Mutating a minibinder against a DUF7355 domain-containing protein

The starting design was a helical minibinder of 90 residues, which sat with its first two helices against the target, a DUF7355 domain-containing protein. All structures and binding outcomes here were computed, not measured.

Target: MGIHTEVSPGLSSFRKVAEVVVAQVADNYLFVPATAPTYAQIHADIVGALQILWKNLEFKVTPSFNSFSMSFDFRLDIDKDDPIFFSVIYSWDNSDF

Starting design: SKKRDKQLLLLNLSAAVILLVNNSSKKKIKRIINAIKEVIKEFGEIGFDEDDYKEAKKIVEDIAKEYDVSDEQEEYLKEIIKELEEFYNQ

Structure prediction before any mutation:
Amino acid sequence: MGIHTEVSPGLSSFRKVAEVVVAQVADNYLFVPATAPTYAQIHADIVGALQILWKNLEFKVTPSFNSFSMSFDFRLDIDKDDPIFFSVIYSWDNSDF
Amino acid sequence: SKKRDKQLLLLNLSAAVILLVNNSSKKKIKRIINAIKEVIKEFGEIGFDEDDYKEAKKIVEDIAKEYDVSDEQEEYLKEIIKELEEFYNQ
């Protein structure tokens, strides 16, 4: 991540909410084969949940996947001149089991 | 701005409380409670006045009314309100 927003008030809470949503969605796909359609569904489910929770907020979620983890890069367009960037990483060996 | 930062924190408090009352898994609830605690901590870092407390409390209470919360969920929400009150008084 080339932009550090973690120390600004309010920005950490966005990442924490996103982390919860990512983990909850990922839990629905435990033991589902890790294929491109599965990852597309996970991405769509995350976006859909956050569109409800962050209504009236413009944001984008860019996924990237490997065999061990998922990474979601968030861009939140809260101010026209000051977008917020952060990443959430979820590992399939997470102890949420 | 400080006013905008507070509005964003209230948005994420509302989001986390909605997630809390829509979950029954103890692991997921624990993760959500940790997120709520981080929101409350960030309120303390930017300043938390009586009007902020009243607005945050109203958000939690309105969500509790809207959803069919269990007795356990209600106890979690009462503890959240108590923590907000303690932080405001500092």

Binder helix 1 covered a hydrophobic patch formed by the target's F14, V17, V20, V21, L53 and W54. Helix 2 ran along a more polar stretch, including the target's S12, K16, Q24 and D27. Every mutation was made on the binder, starting from the running best.

Step 1 combined A15Q and I18L, at two helix 1 positions that rested on target L53. The pair was predicted to impair binding severely. No reliable bound arrangement emerged, so crowding by the larger glutamine was only a guess, and neither mutation could be singled out.

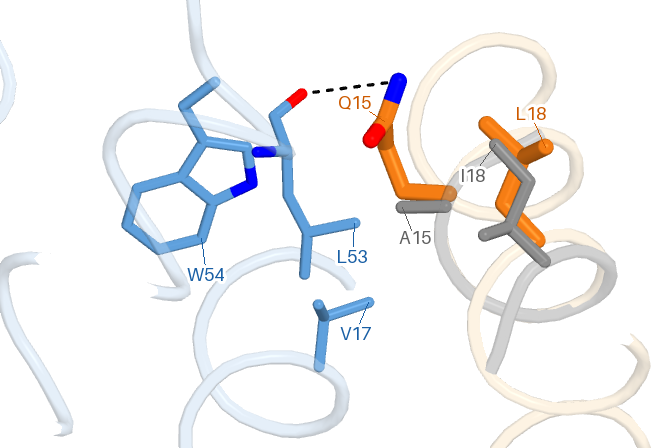
A15Q and I18L near target V17, L53 and W54, with old side chains gray, new ones orange and target residues blue. In every panel, a dashed line is a polar contact in that particular model; some don't hold up in repeat predictions, and the text doesn't count them.

Step 2 was L8Y, replacing a helix 1 leucine that lay against target F14 and I78. It came out far ahead in the prediction and became the running best. Tyrosine kept both partners and also reached target G10 and L11, while binder D5 gained a hydrogen bond to target S8. The broad ring probably covered this edge of the patch more fully.

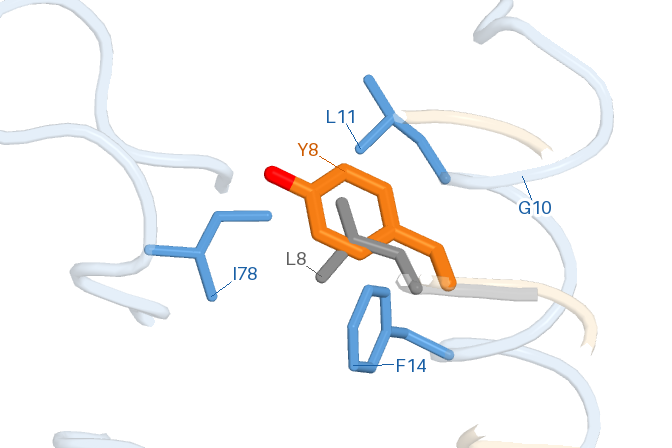
L8Y with target G10, L11, F14 and I78.

Step 3 paired N12Q with K28F. In helix 1, N12 hydrogen-bonded to target S13 and W54 and nestled against F14 and V17; in helix 2, K28 touched target Q24 and hydrogen-bonded to target N28. The variant underperformed badly in silico. Glutamine kept the bond to W54 but lost the one to S13, and phenylalanine lay on target A23, Q24 and D27. The longer amide may have fitted poorly, though its effect was not isolated.

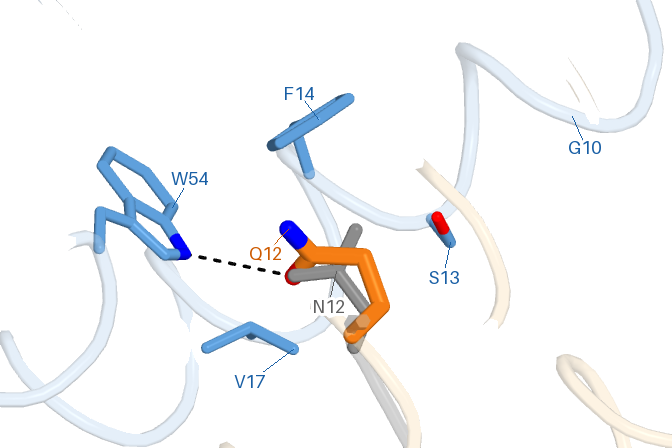
N12Q with target S13, F14, V17 and W54.

Step 4 made E38K and E42T in helix 2. E38 leaned on target K16, while E42 formed a salt bridge with that lysine, hydrogen-bonded to target S12 and touched target P9. Predicted binding hardly moved, and the pair was not kept. K38 still met K16 and T42 retained only P9, suggesting that those polar contacts added little.

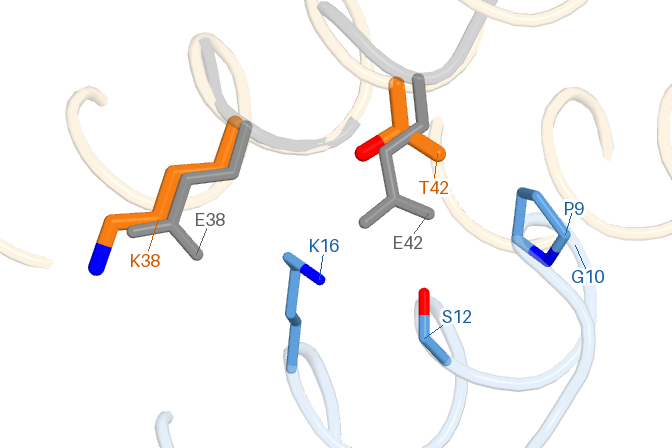
E38K and E42T with target P9, S12 and K16.

Step 5, A15P, changed the alanine tucked against target V17 and L53. It fell far behind in the prediction. Proline touched the same residues, but binder R31 lost its contacts with target V20 and Q24. Lacking a backbone NH, proline probably strained helix 1.

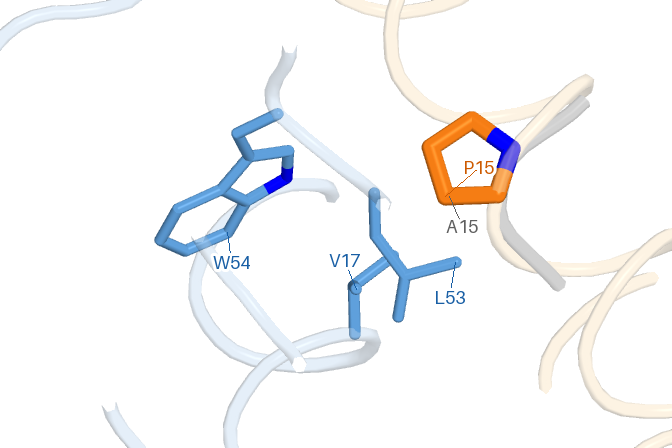
A15P with target V17, L53 and W54.

In step 6, I46V shortened a helix 2 side chain resting on target P9. The prediction was level, and I46 stayed. Valine still reached P9, so the extra carbon seemed dispensable.

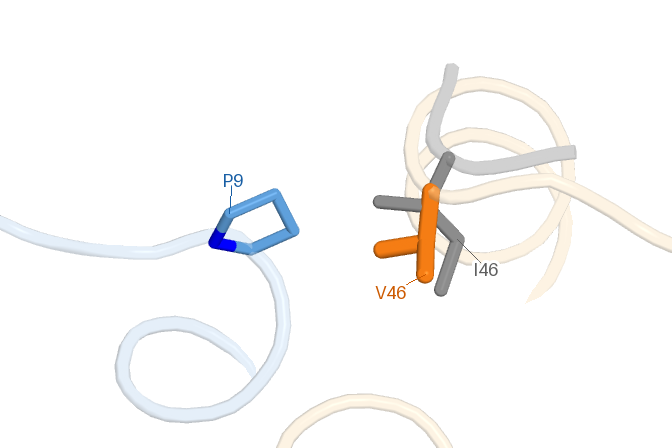
I46V with target P9.

Step 7 was Q73I, at a helix 4 position with no lasting target contact. It made no appreciable difference in silico, presumably because isoleucine also stayed clear of the interface.

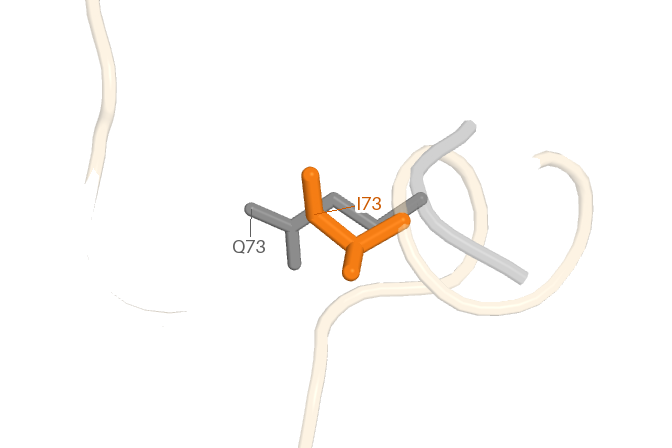
Q73I, with no target residue near enough to draw.

Step 8 combined L11V and N12Q. Binder L11 only grazed target F14, L53 and W54, while N12 linked target S13 and W54. A large loss of binding was predicted. The complex was too uncertain to read contacts from, though sharing N12Q with step 3 cast suspicion on the glutamine.

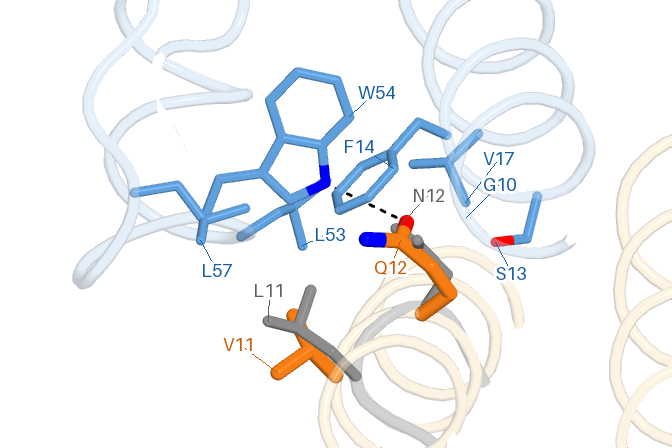
L11V and N12Q with target S13, F14, L53 and W54.

Step 9, K28L, replaced the lysine that met target Q24 and N28. It tied with the running best in silico and was not carried forward. Leucine settled on target A23 and Q24, perhaps offsetting the lost hydrogen bond with nonpolar contact.

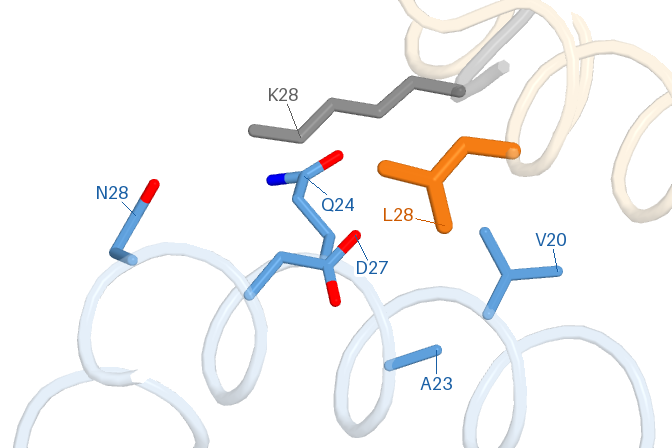
K28L with target A23, Q24, D27 and N28.

Step 10 made A15Y at the alanine facing target V17 and L53. This was predicted to impair binding greatly. Tyrosine kept those neighbors and reached target W54, but binder N12 lost its hydrogen bond to that tryptophan. The bulky ring likely disturbed an already close fit.

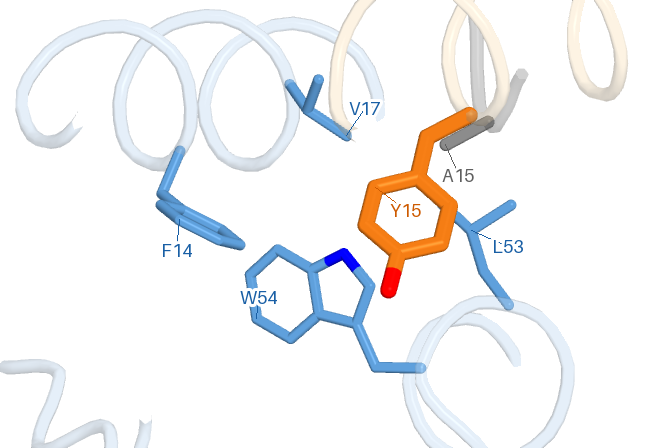
A15Y with target F14, V17, L53 and W54.

Step 11 was K27R, at a helix 2 lysine salt-bridged to target D27. Predicted binding was essentially unchanged. Arginine made the same bridge, so either positive side chain apparently served, and lysine stayed.

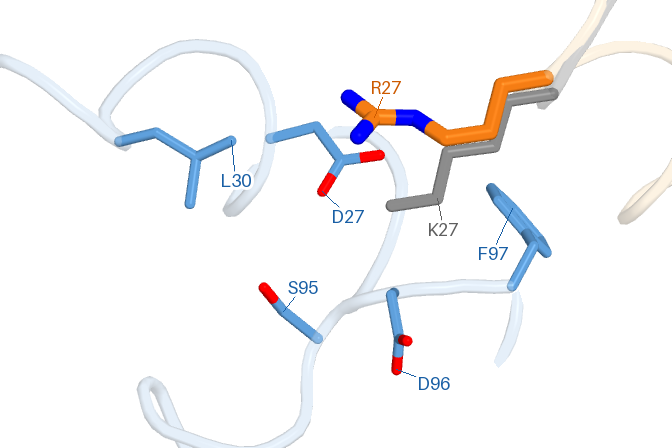
K27R with target D27, D96 and F97.

In step 12, A35E replaced a helix 2 alanine that just brushed target V20. It underperformed heavily in silico. There was no dependable complex to inspect, but a long, charged side chain may have been hard to accommodate beside that valine.

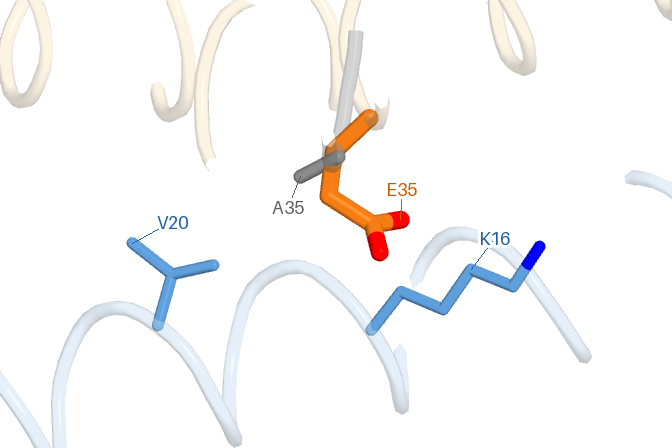
A35E with target K16 and V20.

Step 13 reversed two charges with K28E and E42R. K28 had contacted target Q24 and N28, and E42 target P9, S12 and K16. The pair came out about even in the prediction and was set aside. E28 sat near the like-charged target D27, and R42 kept P9 and S12 without the salt bridge. Charge seemed to matter little at these sites in this arrangement.

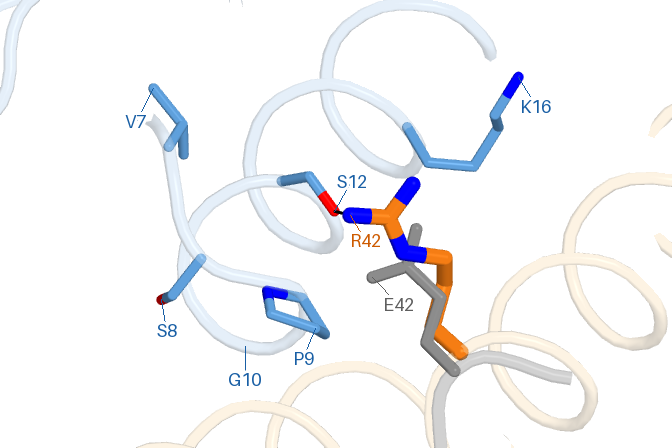
E42R with target P9, S12 and K16.

Step 14 joined A15P, beside target V17 and L53, with E42D, beside target P9, S12 and K16. The variant came out behind in the prediction. Proline kept the alanine's neighbors, while aspartate held P9 and the K16 bridge but lost S12. Helix strain was again plausible, given step 5.

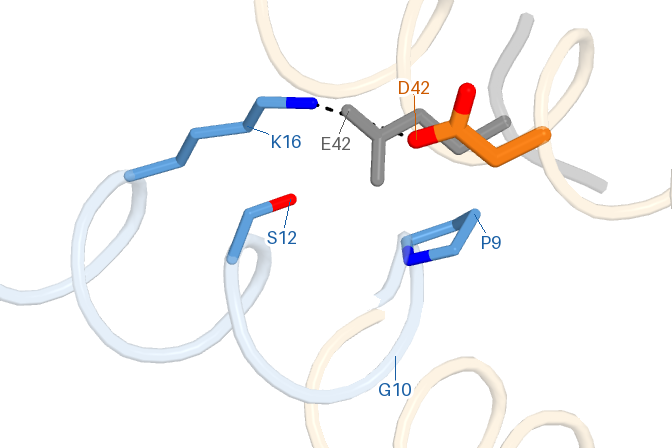
E42D with target P9, G10, S12 and K16.

Step 15 made Y8H and N12Q. Y8 had covered target G10, L11, F14 and I78, and N12 had bonded to target S13 and W54. Together they were predicted to impair binding sharply. No trustworthy placement resulted, leaving the roles of the smaller, more polar ring and the longer amide unresolved.

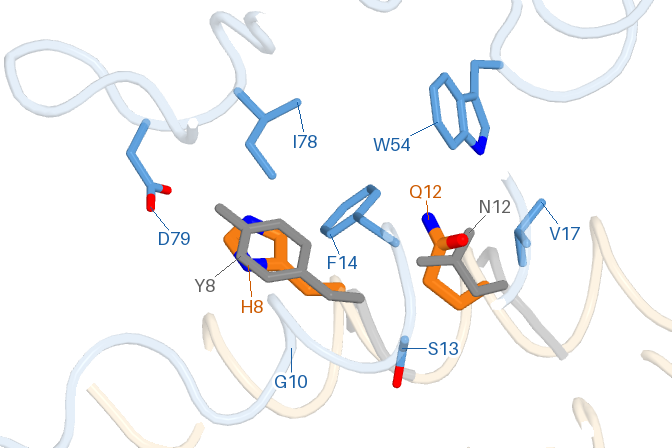
Y8H and N12Q with target S13, F14, W54 and I78.

Step 16 paired D5E with E42D. In helix 1, D5 hydrogen-bonded to target S8 and touched target G10; E42 met target P9, S12 and K16. The pair outperformed the running best in silico and replaced it. The binder shifted, with E5 resting on target L11 and D42 hydrogen-bonding to the backbone of target L11, S12 and S13, plus the S13 side chain. Binder Y8 traded target G10, L11 and F14 for L57, and N12 gained a bond to the S13 backbone. The short carboxylate probably suited the free NH groups at the start of the target helix. It had not made those bonds in step 14, however, so the credit belonged to the pair.

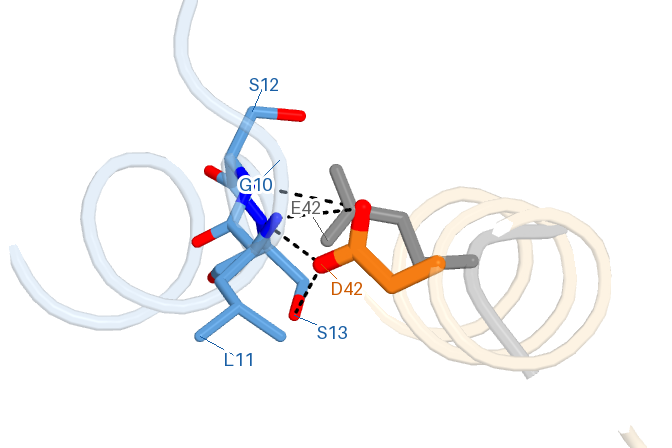
E42D with target G10, L11, S12 and S13, the old binder overlaid on the new pose.

Step 17 added A15P and A16L to this new running best, where A15 touched target L53 and A16 skimmed target V17. The variant underperformed in silico. Proline met V17 and L53, and leucine reached V17 and target V20, but the binder shifted and N12 lost its backbone bond to target S13. Proline's cost to the helix may have outweighed any added packing.

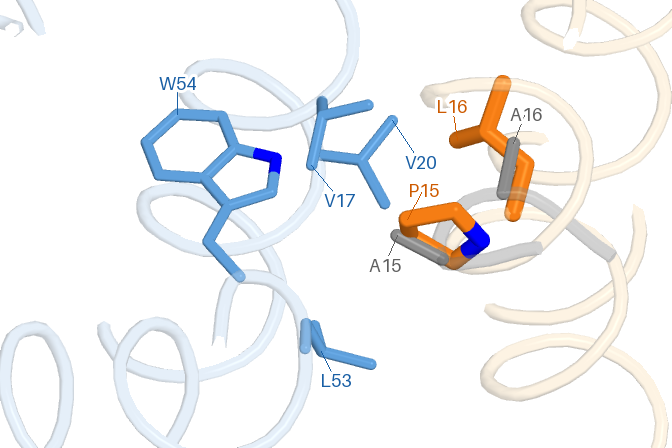
A15P and A16L with target V17, V20, L53 and W54.

Step 18 combined K28L and I32T in helix 2. K28 now formed a salt bridge with target D27, and I32 lay on target V20. Predicted binding stayed about the same, and neither mutation was kept. Leucine met target A23 and Q24, perhaps compensating for the lost bridge, while threonine scarcely reached V20.

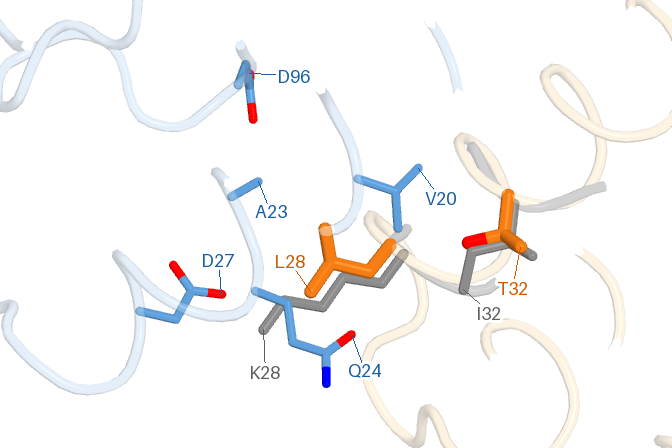
K28L and I32T with target V20, A23, Q24 and D27.

Step 19 made K28L alone, again replacing the partner of target D27. It was predicted to impair binding. Leucine found target A23 and Q24 as before, but the binder shifted, losing the contacts of Y8 with target L57, N12 with the target S13 backbone, and K27 with target D96. Since steps 9 and 18 had tolerated leucine, the shift seemed a likelier cause than the lost charge alone; the contacts did not explain why it occurred.

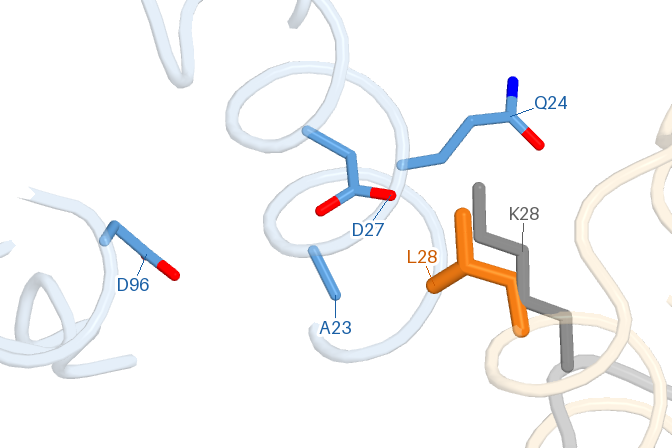
K28L with target A23, Q24, D27 and D96.

The overall best came from step 16. It carried L8Y, D5E and E42D, and finished far ahead of the start in the prediction, with a confidently modelled interface.

Final design: SKKREKQYLLLNLSAAVILLVNNSSKKKIKRIINAIKEVIKDFGEIGFDEDDYKEAKKIVEDIAKEYDVSDEQEEYLKEIIKELEEFYNQ

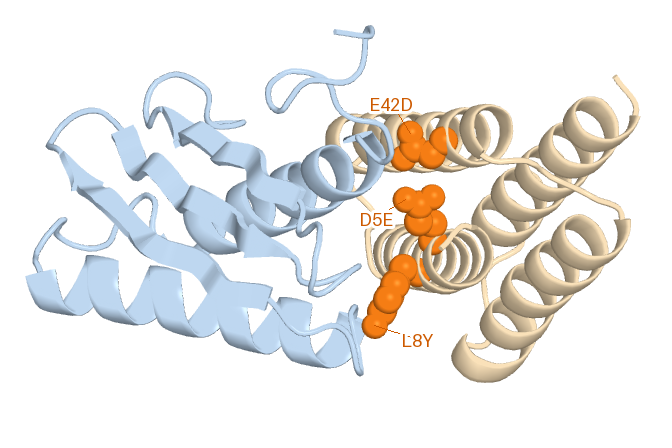
The final complex, with the target pale blue, the binder pale orange and the side chains of E5, Y8 and D42 as orange spheres.

For this target, the predictions favored a closely fitted helix 1, with tyrosine at binder position 8, a small alanine at 15, and the hydrophobic L11, I18 and L19 over the patch around target L53 and W54. Asparagine at 12, linking target S13 and W54, looked worth keeping: every variant with glutamine fell far behind, although each carried a second mutation. On helix 2, they favored alanine at 35 and, together with glutamate at 5 on helix 1, aspartate at 42 against the target backbone. Binder positions 27, 38, 46 and 73 tolerated the substitutions tried, while lysine was the safer choice at 28. They disfavored proline or a bulky ring at 15, and glutamate at 35.